# Mutating a minibinder against an Actinomycetes thioesterase

The target is a thioesterase from Actinomycetes.

Target sequence: MSETTQIKRARRQRPTLPTLAELDELGAVVTMPAPPEWEDLNGHVNVTHHYGFHFKILHKSFQNLGIDGDYINQHQLSTFTVEQHLSFNSEVLIGQEVSGHFRLLDRNSKLLHGICFMANRETGQIASVIEFIEAHVDLKTRRTAGWHPDLAEIVDGVLTKHRQLSWEAPLSGSMGLH

Starting binder: MRRFMLADFNFHLIFRFDPDFKSLEMYAVAEDEDGRVYKAKKTRPFDNNEDDTIALVEEAMEDLEELMEEEE

Structure prediction before any mutation:
């Protein structure tokens, strides 16, 4: 079901994006040239591949946090996505180098809030951003569950580091842990 | 269809998964320079397959293109 919503000329405020130098304080989780199969009709990366690249960032970043096959098998605990909000900011041409970056924002007893960036290394611009909420889940019940203590310790350590960054994350304004 | 360039819009994709993780709602939202908003909503059963979310994006983009053509 599709619909058109006409909004009066009040302009929505876009959040301020970090520079590449600011993103590099996080380090890159992945860096690669945009491959030919990502092409749309005009030589630009298709929006579906912006989204696919963000999946790559998330998977690698969660593995780095310790949410991997061993964690899942040992505890029957995992994460399921609750919400994602991708915003597109600038084009990527095929062959341009892109990097992926991951920042944790917050957690509570069962939820994780974070943000990922796809940066165009050749233009210096952020191509797209995903803000996300993930639930920690007991796989047997398929219900949210509290963090394993070992994972919570790692996540809190990363949160402490990421909260010390000099720049504000460009939040959508529609997501949060409350 | 015509030329739908993401760079001409303030463009967003929003995914919301139900609490039981069995279905997905997805919105594709494009706002042009005049503040006009086009919105396509897709809902389907979800089986934890990432390829299904990509396919929904493709379908929503087609819906947006049709909406933009109707308004011309």
């Amino acid at each position: 079901m599709s619909e058109t919503t006409q909004i009066k000329r009040a302009r929505r405020q876009r959040p301020t994006l970090p520079t590449l130098a600011e993103l590099d304080e996080l380090g890159a989780v992945v860096t690669m040239p945009a491959p030919p199969e990502w092409e749309d009709l005009n030589g630009h990366v298709n929006v579906t591949h912006h989204y696919g690249f963000h999946f790559k960032i998330l998977h690698k970043s969660f593995q780095n946090l310790g949410i991997d096959g061993d964690y899942i098998n040992q505890h029957q605990l995992s994460t399921f996505t609750v919400e994602q909000h991708l915003s597109f900011n600038s084009e990527v041409l095929i062959g341009q180098e892109v990097s992926g970056h991951f920042r944790l924002l917050d957690r509570n007893s069962k939820l994780l809030h974070g943000i990922c960036f796809m940066a165009n290394r050749e233009t210096g611009q952020i191509a797209s951003v995903i803000e996300f909420i993930e639930a920690h889940v007991d796989l047997k019940t398929r219900r949210t569950a509290g963090w394993h203590p070992d994972l919570a310790e790692i996540v809190d350590g990363v949160l402490t580091k990421h909260r010390q960054l000099s720049w504000e994350a460009p939040l959508s304004g529609s997501m949060g842990l409350h | 269809m015509r030329r739908f360039m993401l760079a001409d819009f303030n463009f967003h994709l929003i995914f919301r998964f139900d609490p039981d993780f069995k279905s997905l709602e997805m919105y594709a939202v494009a706002e042009d320079e005049d503040g006009r908003v086009y919105k396509a909503k897709k809902t389907r059963p979800f089986d934890n397959n990432e390829d299904d979310t990509i396919a929904l994006v493709e379908e929503a983009m087609e819906d947006l293109e049709e909406l933009m053509e109707e308004e011309e």

All structures and binding outcomes here are computer predictions, not measurements.

## Trial 1

The binder takes L to F at position 6 and G to I at position 35. Its loop residue L6 rests on target V47 and F88, while strand residue G35 grazes target I7. Following these mutations, predicted binding is sharply reduced.

The binder shifts, F6 meets target E91, and I35 reaches target R12. Binder F11 also stops packing against target F88, suggesting a disturbed hydrophobic patch.

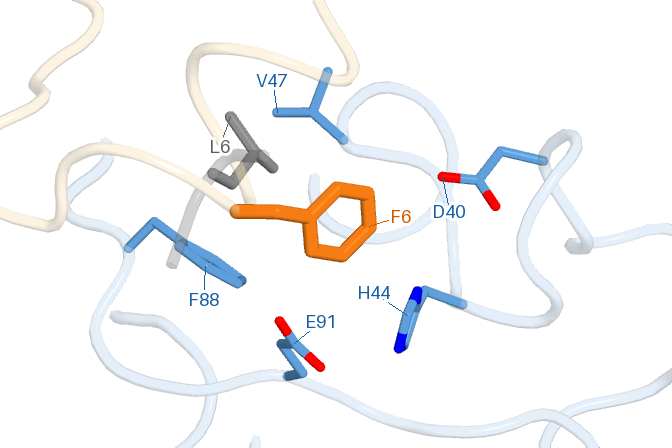
L to F at position 6, with the old side chain gray, the new one orange, and target residues including V47, F88 and E91 blue. Throughout, dashed lines are the polar contacts of just the one model drawn; only those that persist from model to model count as bonds in the text.

## Trial 2

Next come L to F at position 13 and A to S at position 40. In the binder's first strand, L13 packs against target L86 and shares a backbone hydrogen bond with it; A40 has no lasting target contact. The pair is predicted to underperform the running best.

F13 keeps the bond and adds target V47 and F88. Extra contact need not mean better fit, and the ring may be too bulky.

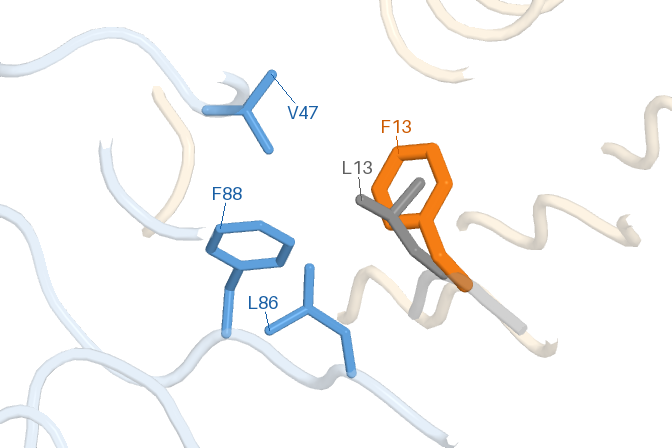
L to F at position 13, with target V47, L86 and F88.

## Trial 3

I to Y at position 14 joins A to S at position 40. First-strand I14 lies against target H85. At a glance, the prediction seems neutral for binding.

Y14 still meets target H85 despite a shift in the binder's placement, so this position may tolerate a larger side chain.

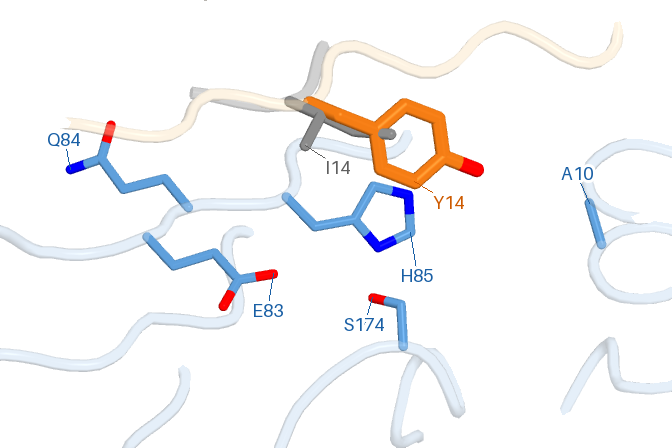
I to Y at position 14, with target E83, Q84 and H85.

## Trial 4

This trial combines A to G at position 7, L to P at position 13 and D to Q at position 34. Binder L13 pairs with target L86; in the loops, A7 hydrogen-bonds to target E91 and D34 brushes target R9. In this variant, the binder's predicted hold is far weaker.

No reliable bound arrangement emerges. Proline lacks a backbone amide hydrogen and could disrupt strand pairing, though its effect is not isolated.

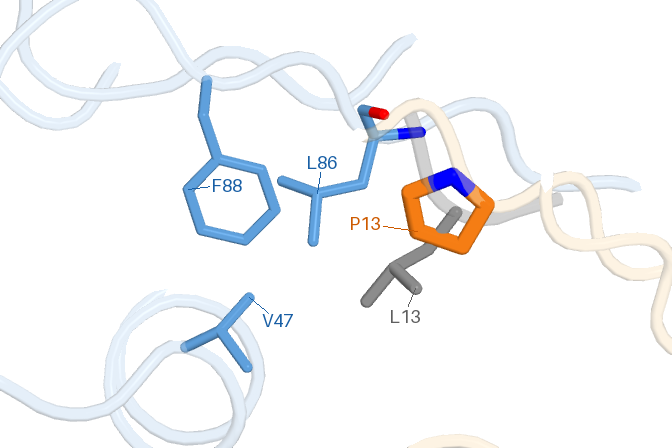
L to P at position 13, with target V47, L86 and F88.

## Trial 5

The mutations are L to N at position 6, L to M at position 13 and L to F at position 67. The first two leucines cover target V47, F88 and L86, while helical L67 skims target T4. The predicted call is reduced binding.

M13 touches target L86 and F88, and F67 settles on target T4 through Q6. Polar N6 loses its target contacts, which may outweigh those gains.

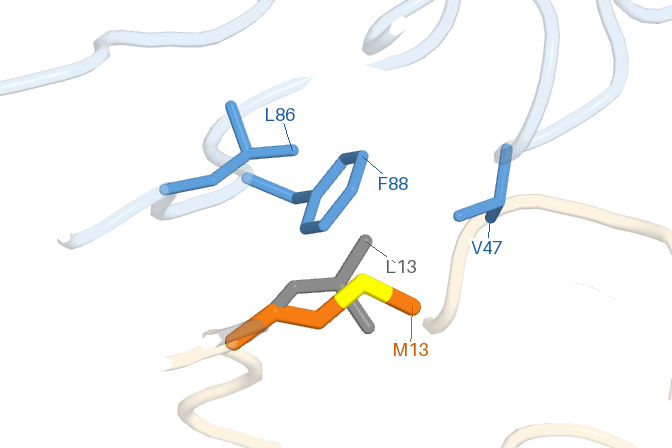
L to M at position 13, with target V47, L86 and F88.

## Trial 6

Here the binder gets A to E at position 7, F to L at position 15 and E to M at position 50. A7 touches target E91, first-strand F15 meets target Y51 and Q84, and helical E50 leans on target F55. Following these mutations, computed binding is reduced.

L15 keeps both partners and M50 adds target Y51. However, E7 loses the backbone hydrogen bond to target E91 and binder I54 leaves target T48; either loss could contribute.

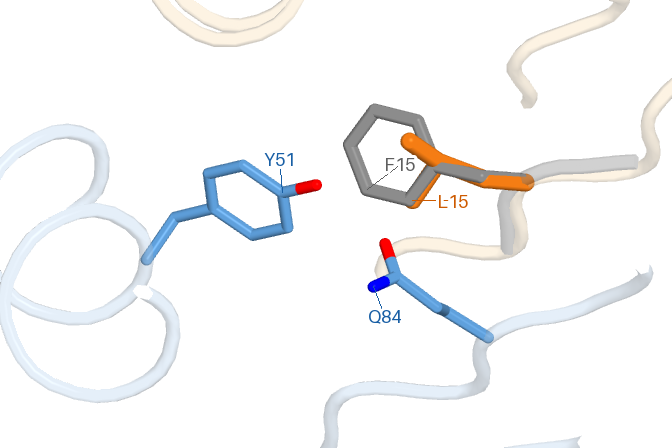
F to L at position 15, with target Y51 and Q84.

## Trial 7

F to L at position 15 and E to M at position 50 now appear by themselves, again replacing residues that touch target Y51, Q84 and F55. This pair also falls short of the running best in predicted binding.

L15 and M50 retain those partners, but binder I54 again leaves target T48, hinting at altered helix packing. The setback does not require the position 7 mutation.

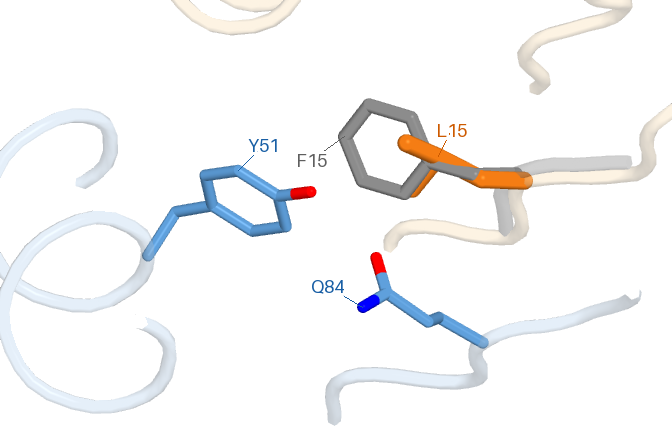
F to L at position 15, beside target Y51 and Q84.

## Trial 8

K to E at position 22 accompanies D to N at position 63. Loop residue K22 has no stable target contact, and helical D63 grazes target S2. The pair seems to hurt predicted binding badly.

E22 only brushes target R142, and N63 target S2 and T4. These faint contacts do not explain the drop.

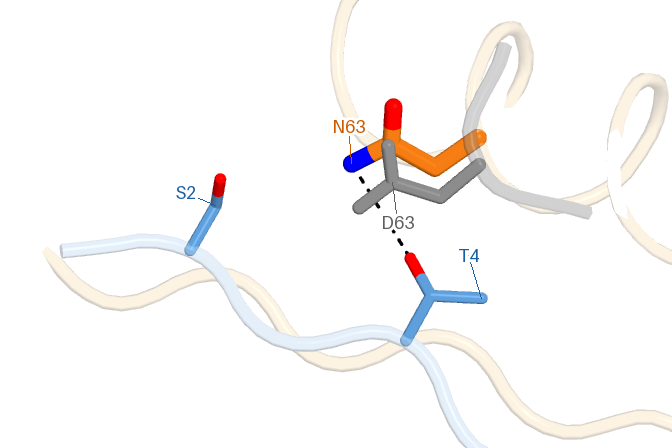
D to N at position 63, with target S2 and T4.

## Trial 9

The binder's third strand takes V to L at position 37 and Y to F at position 38. V37 sits against target I7, and Y38 skims target T5. This variant's modelled hold is weaker.

L37 meets target A10 instead, and F38 has no persistent partner. The strand may fit the target's N-terminal segment less well.

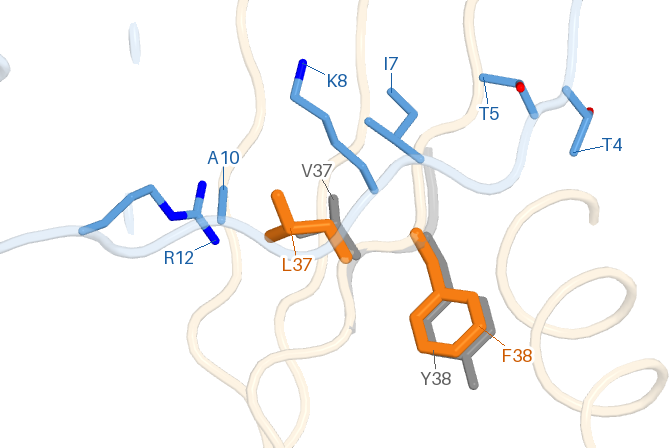
V to L at position 37 and Y to F at position 38, with target T5, I7 and A10.

## Trial 10

This set is L to S at position 6, H to T at position 12 and F to L at position 15. First-strand H12 hydrogen-bonds to target H85, L6 touches target V47 and F88, and F15 meets target Y51 and Q84. The prediction calls for much weaker binding.

L15 keeps its contacts, but S6 and T12 hardly reach the target. Losing hydrophobic packing and a hydrogen bond together is a plausible cause.

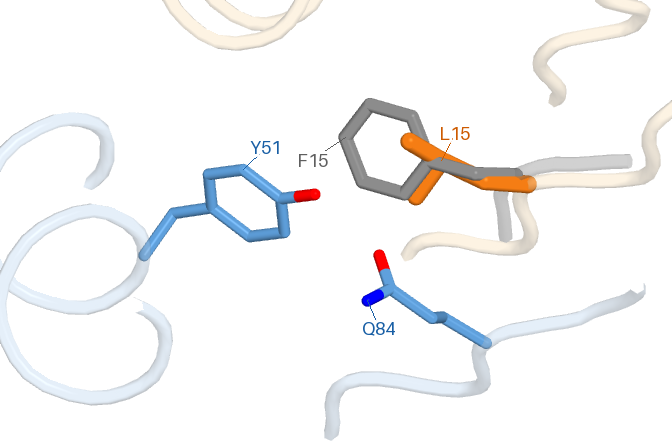
F to L at position 15, near target Y51 and Q84.

## Trial 11

The starting design, still the running best, takes N to L at position 10, L to I at position 13 and F to V at position 17. Along its first strand, N10 touches target R14, L13 target L86, and F17 target T81 and V82. Following these mutations, predicted binding is enhanced, and all three carry forward.

L10 lies against target R11 and R14, I13 reaches target Y51, and V17 sits on target V82. The backbone bonds survive. Isoleucine and valine are beta-branched and favor strands, so they may steady the pairing, although no single mutation can claim the gain.

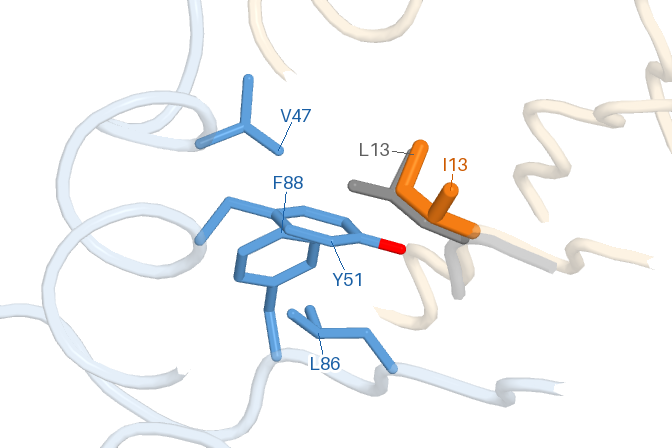
L to I at position 13, with target V47, Y51, L86 and F88.

## Trial 12

F to L at position 4 and A to E at position 7 alter binder loop residues that have no lasting target contact in the new running best. The pair roughly matches it in predicted binding and is not kept.

Neither replacement engages the target, which probably explains the tie.

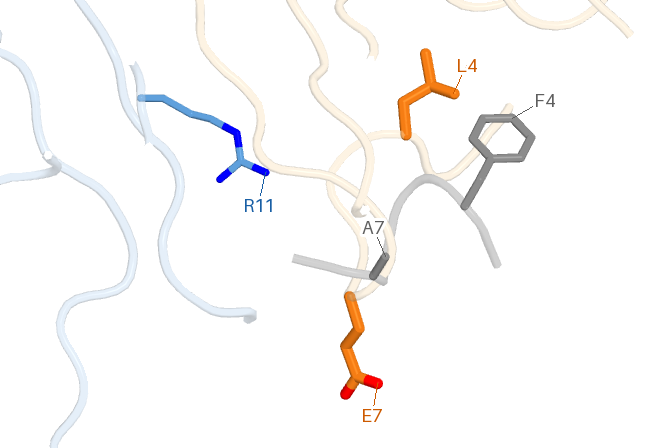
A to E at position 7 and F to L at position 4, with target R11.

## Trial 13

The mutations are D to F at position 8, L to W at position 10 and V to I at position 17. Loop residue D8 has no regular partner, L10 touches target R11 and R14, and V17 pairs with target V82. This set seems to hurt predicted binding severely.

W10 loses target R11, I17 adds target T81, and binder F15 loses that same threonine. F8 finds no partner. The added bulk may unsettle the strand's fit.

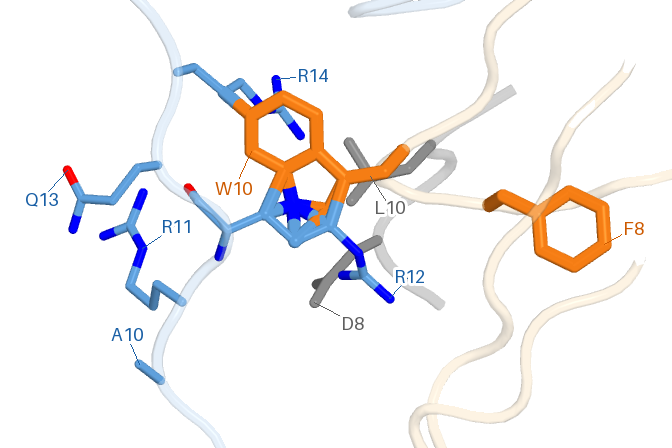
L to W at position 10 and D to F at position 8, with target R11, R12 and R14.

## Trial 14

A to E at position 7 returns with F to L at position 15. A7 has no steady partner, while F15 now spans target T81 through Q84. In this variant, the predicted hold is stronger, and it becomes the running best.

E7 stays unengaged, and L15 keeps only its backbone bond to target Q84. Elsewhere, binder V17 gains target T81, and binder N48 hydrogen-bonds to the backbone of target T79. Leucine appeared here in three losing sets, so any benefit probably depends on its company, perhaps the remodelled strand.

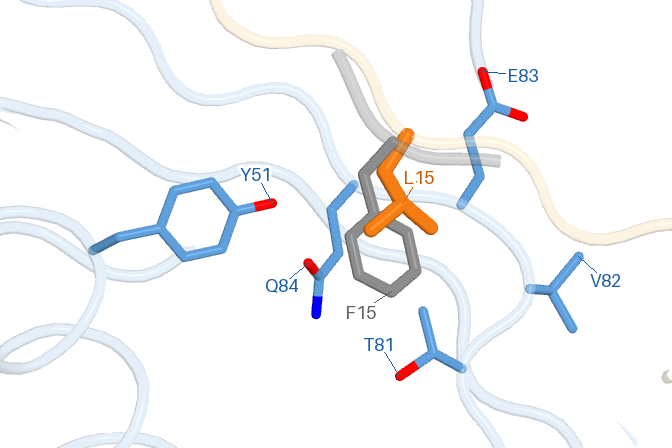
F to L at position 15, with target Y51 and T81 through Q84.

## Trial 15

L to I at position 15 comes with T to I at position 53. L15 pairs with target Q84, and helical T53 rests on target Y51 and F55. The predicted call is essentially unchanged binding, so the running best stays.

I15 adds packing against target Y51 and Q84, and I53 keeps both aromatic partners. Contacts lost by binder L6 and L10 may offset the gains.

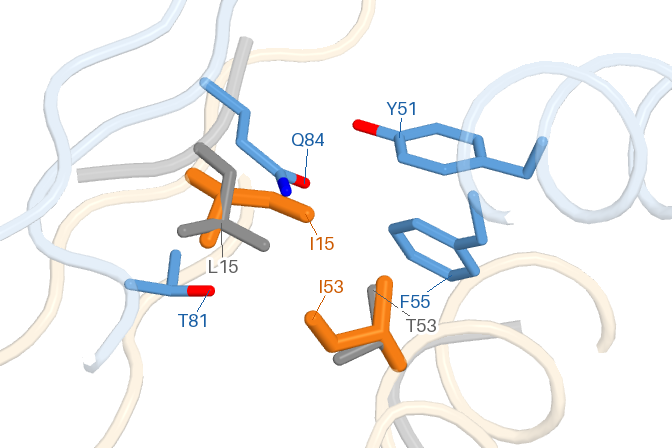
L to I at position 15 and T to I at position 53, with target Y51, F55, T81 and Q84.

## What this target wants

The best design comes from trial 14 and is predicted to bind far better than the start. Its new residues are E7, L10, I13, L15 and V17.

Final binder: MRRFMLEDFLFHIILRVDPDFKSLEMYAVAEDEDGRVYKAKKTRPFDNNEDDTIALVEEAMEDLEELMEEEE

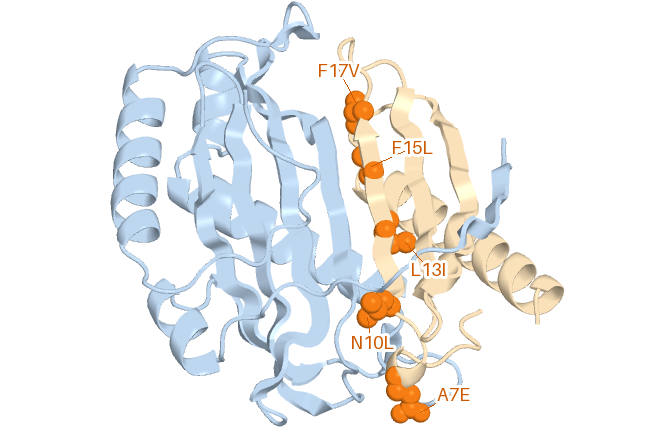
The final complex, with the target pale blue, the binder pale orange and side chains that differ from the start as orange spheres.

The predictions favor a binder strand whose positions 11, 13, 15 and 17 pair, backbone to backbone, with target F88, L86, Q84 and V82. Alongside aromatic F11, modest aliphatic side chains at 10, 13, 15 and 17 do best as a combination. Polar partners complete the strand: binder H12 hydrogen-bonds to target H85 and S87, and binder R16 forms a salt bridge with target E83.

Hydrophobic residues flank this strand, with binder L6 on target F88 and binder F21 on target F80 and V137. Binder helix positions 50, 53, 54 and 57 cover target Y51 and F55.

The predictions disfavor sets that replace binder L6 or H12, put proline at 13, or bring large rings to 10 or 13. Because every mutation came with others, these are lessons about combinations, and a residue that appears in a losing set can still belong in a better one.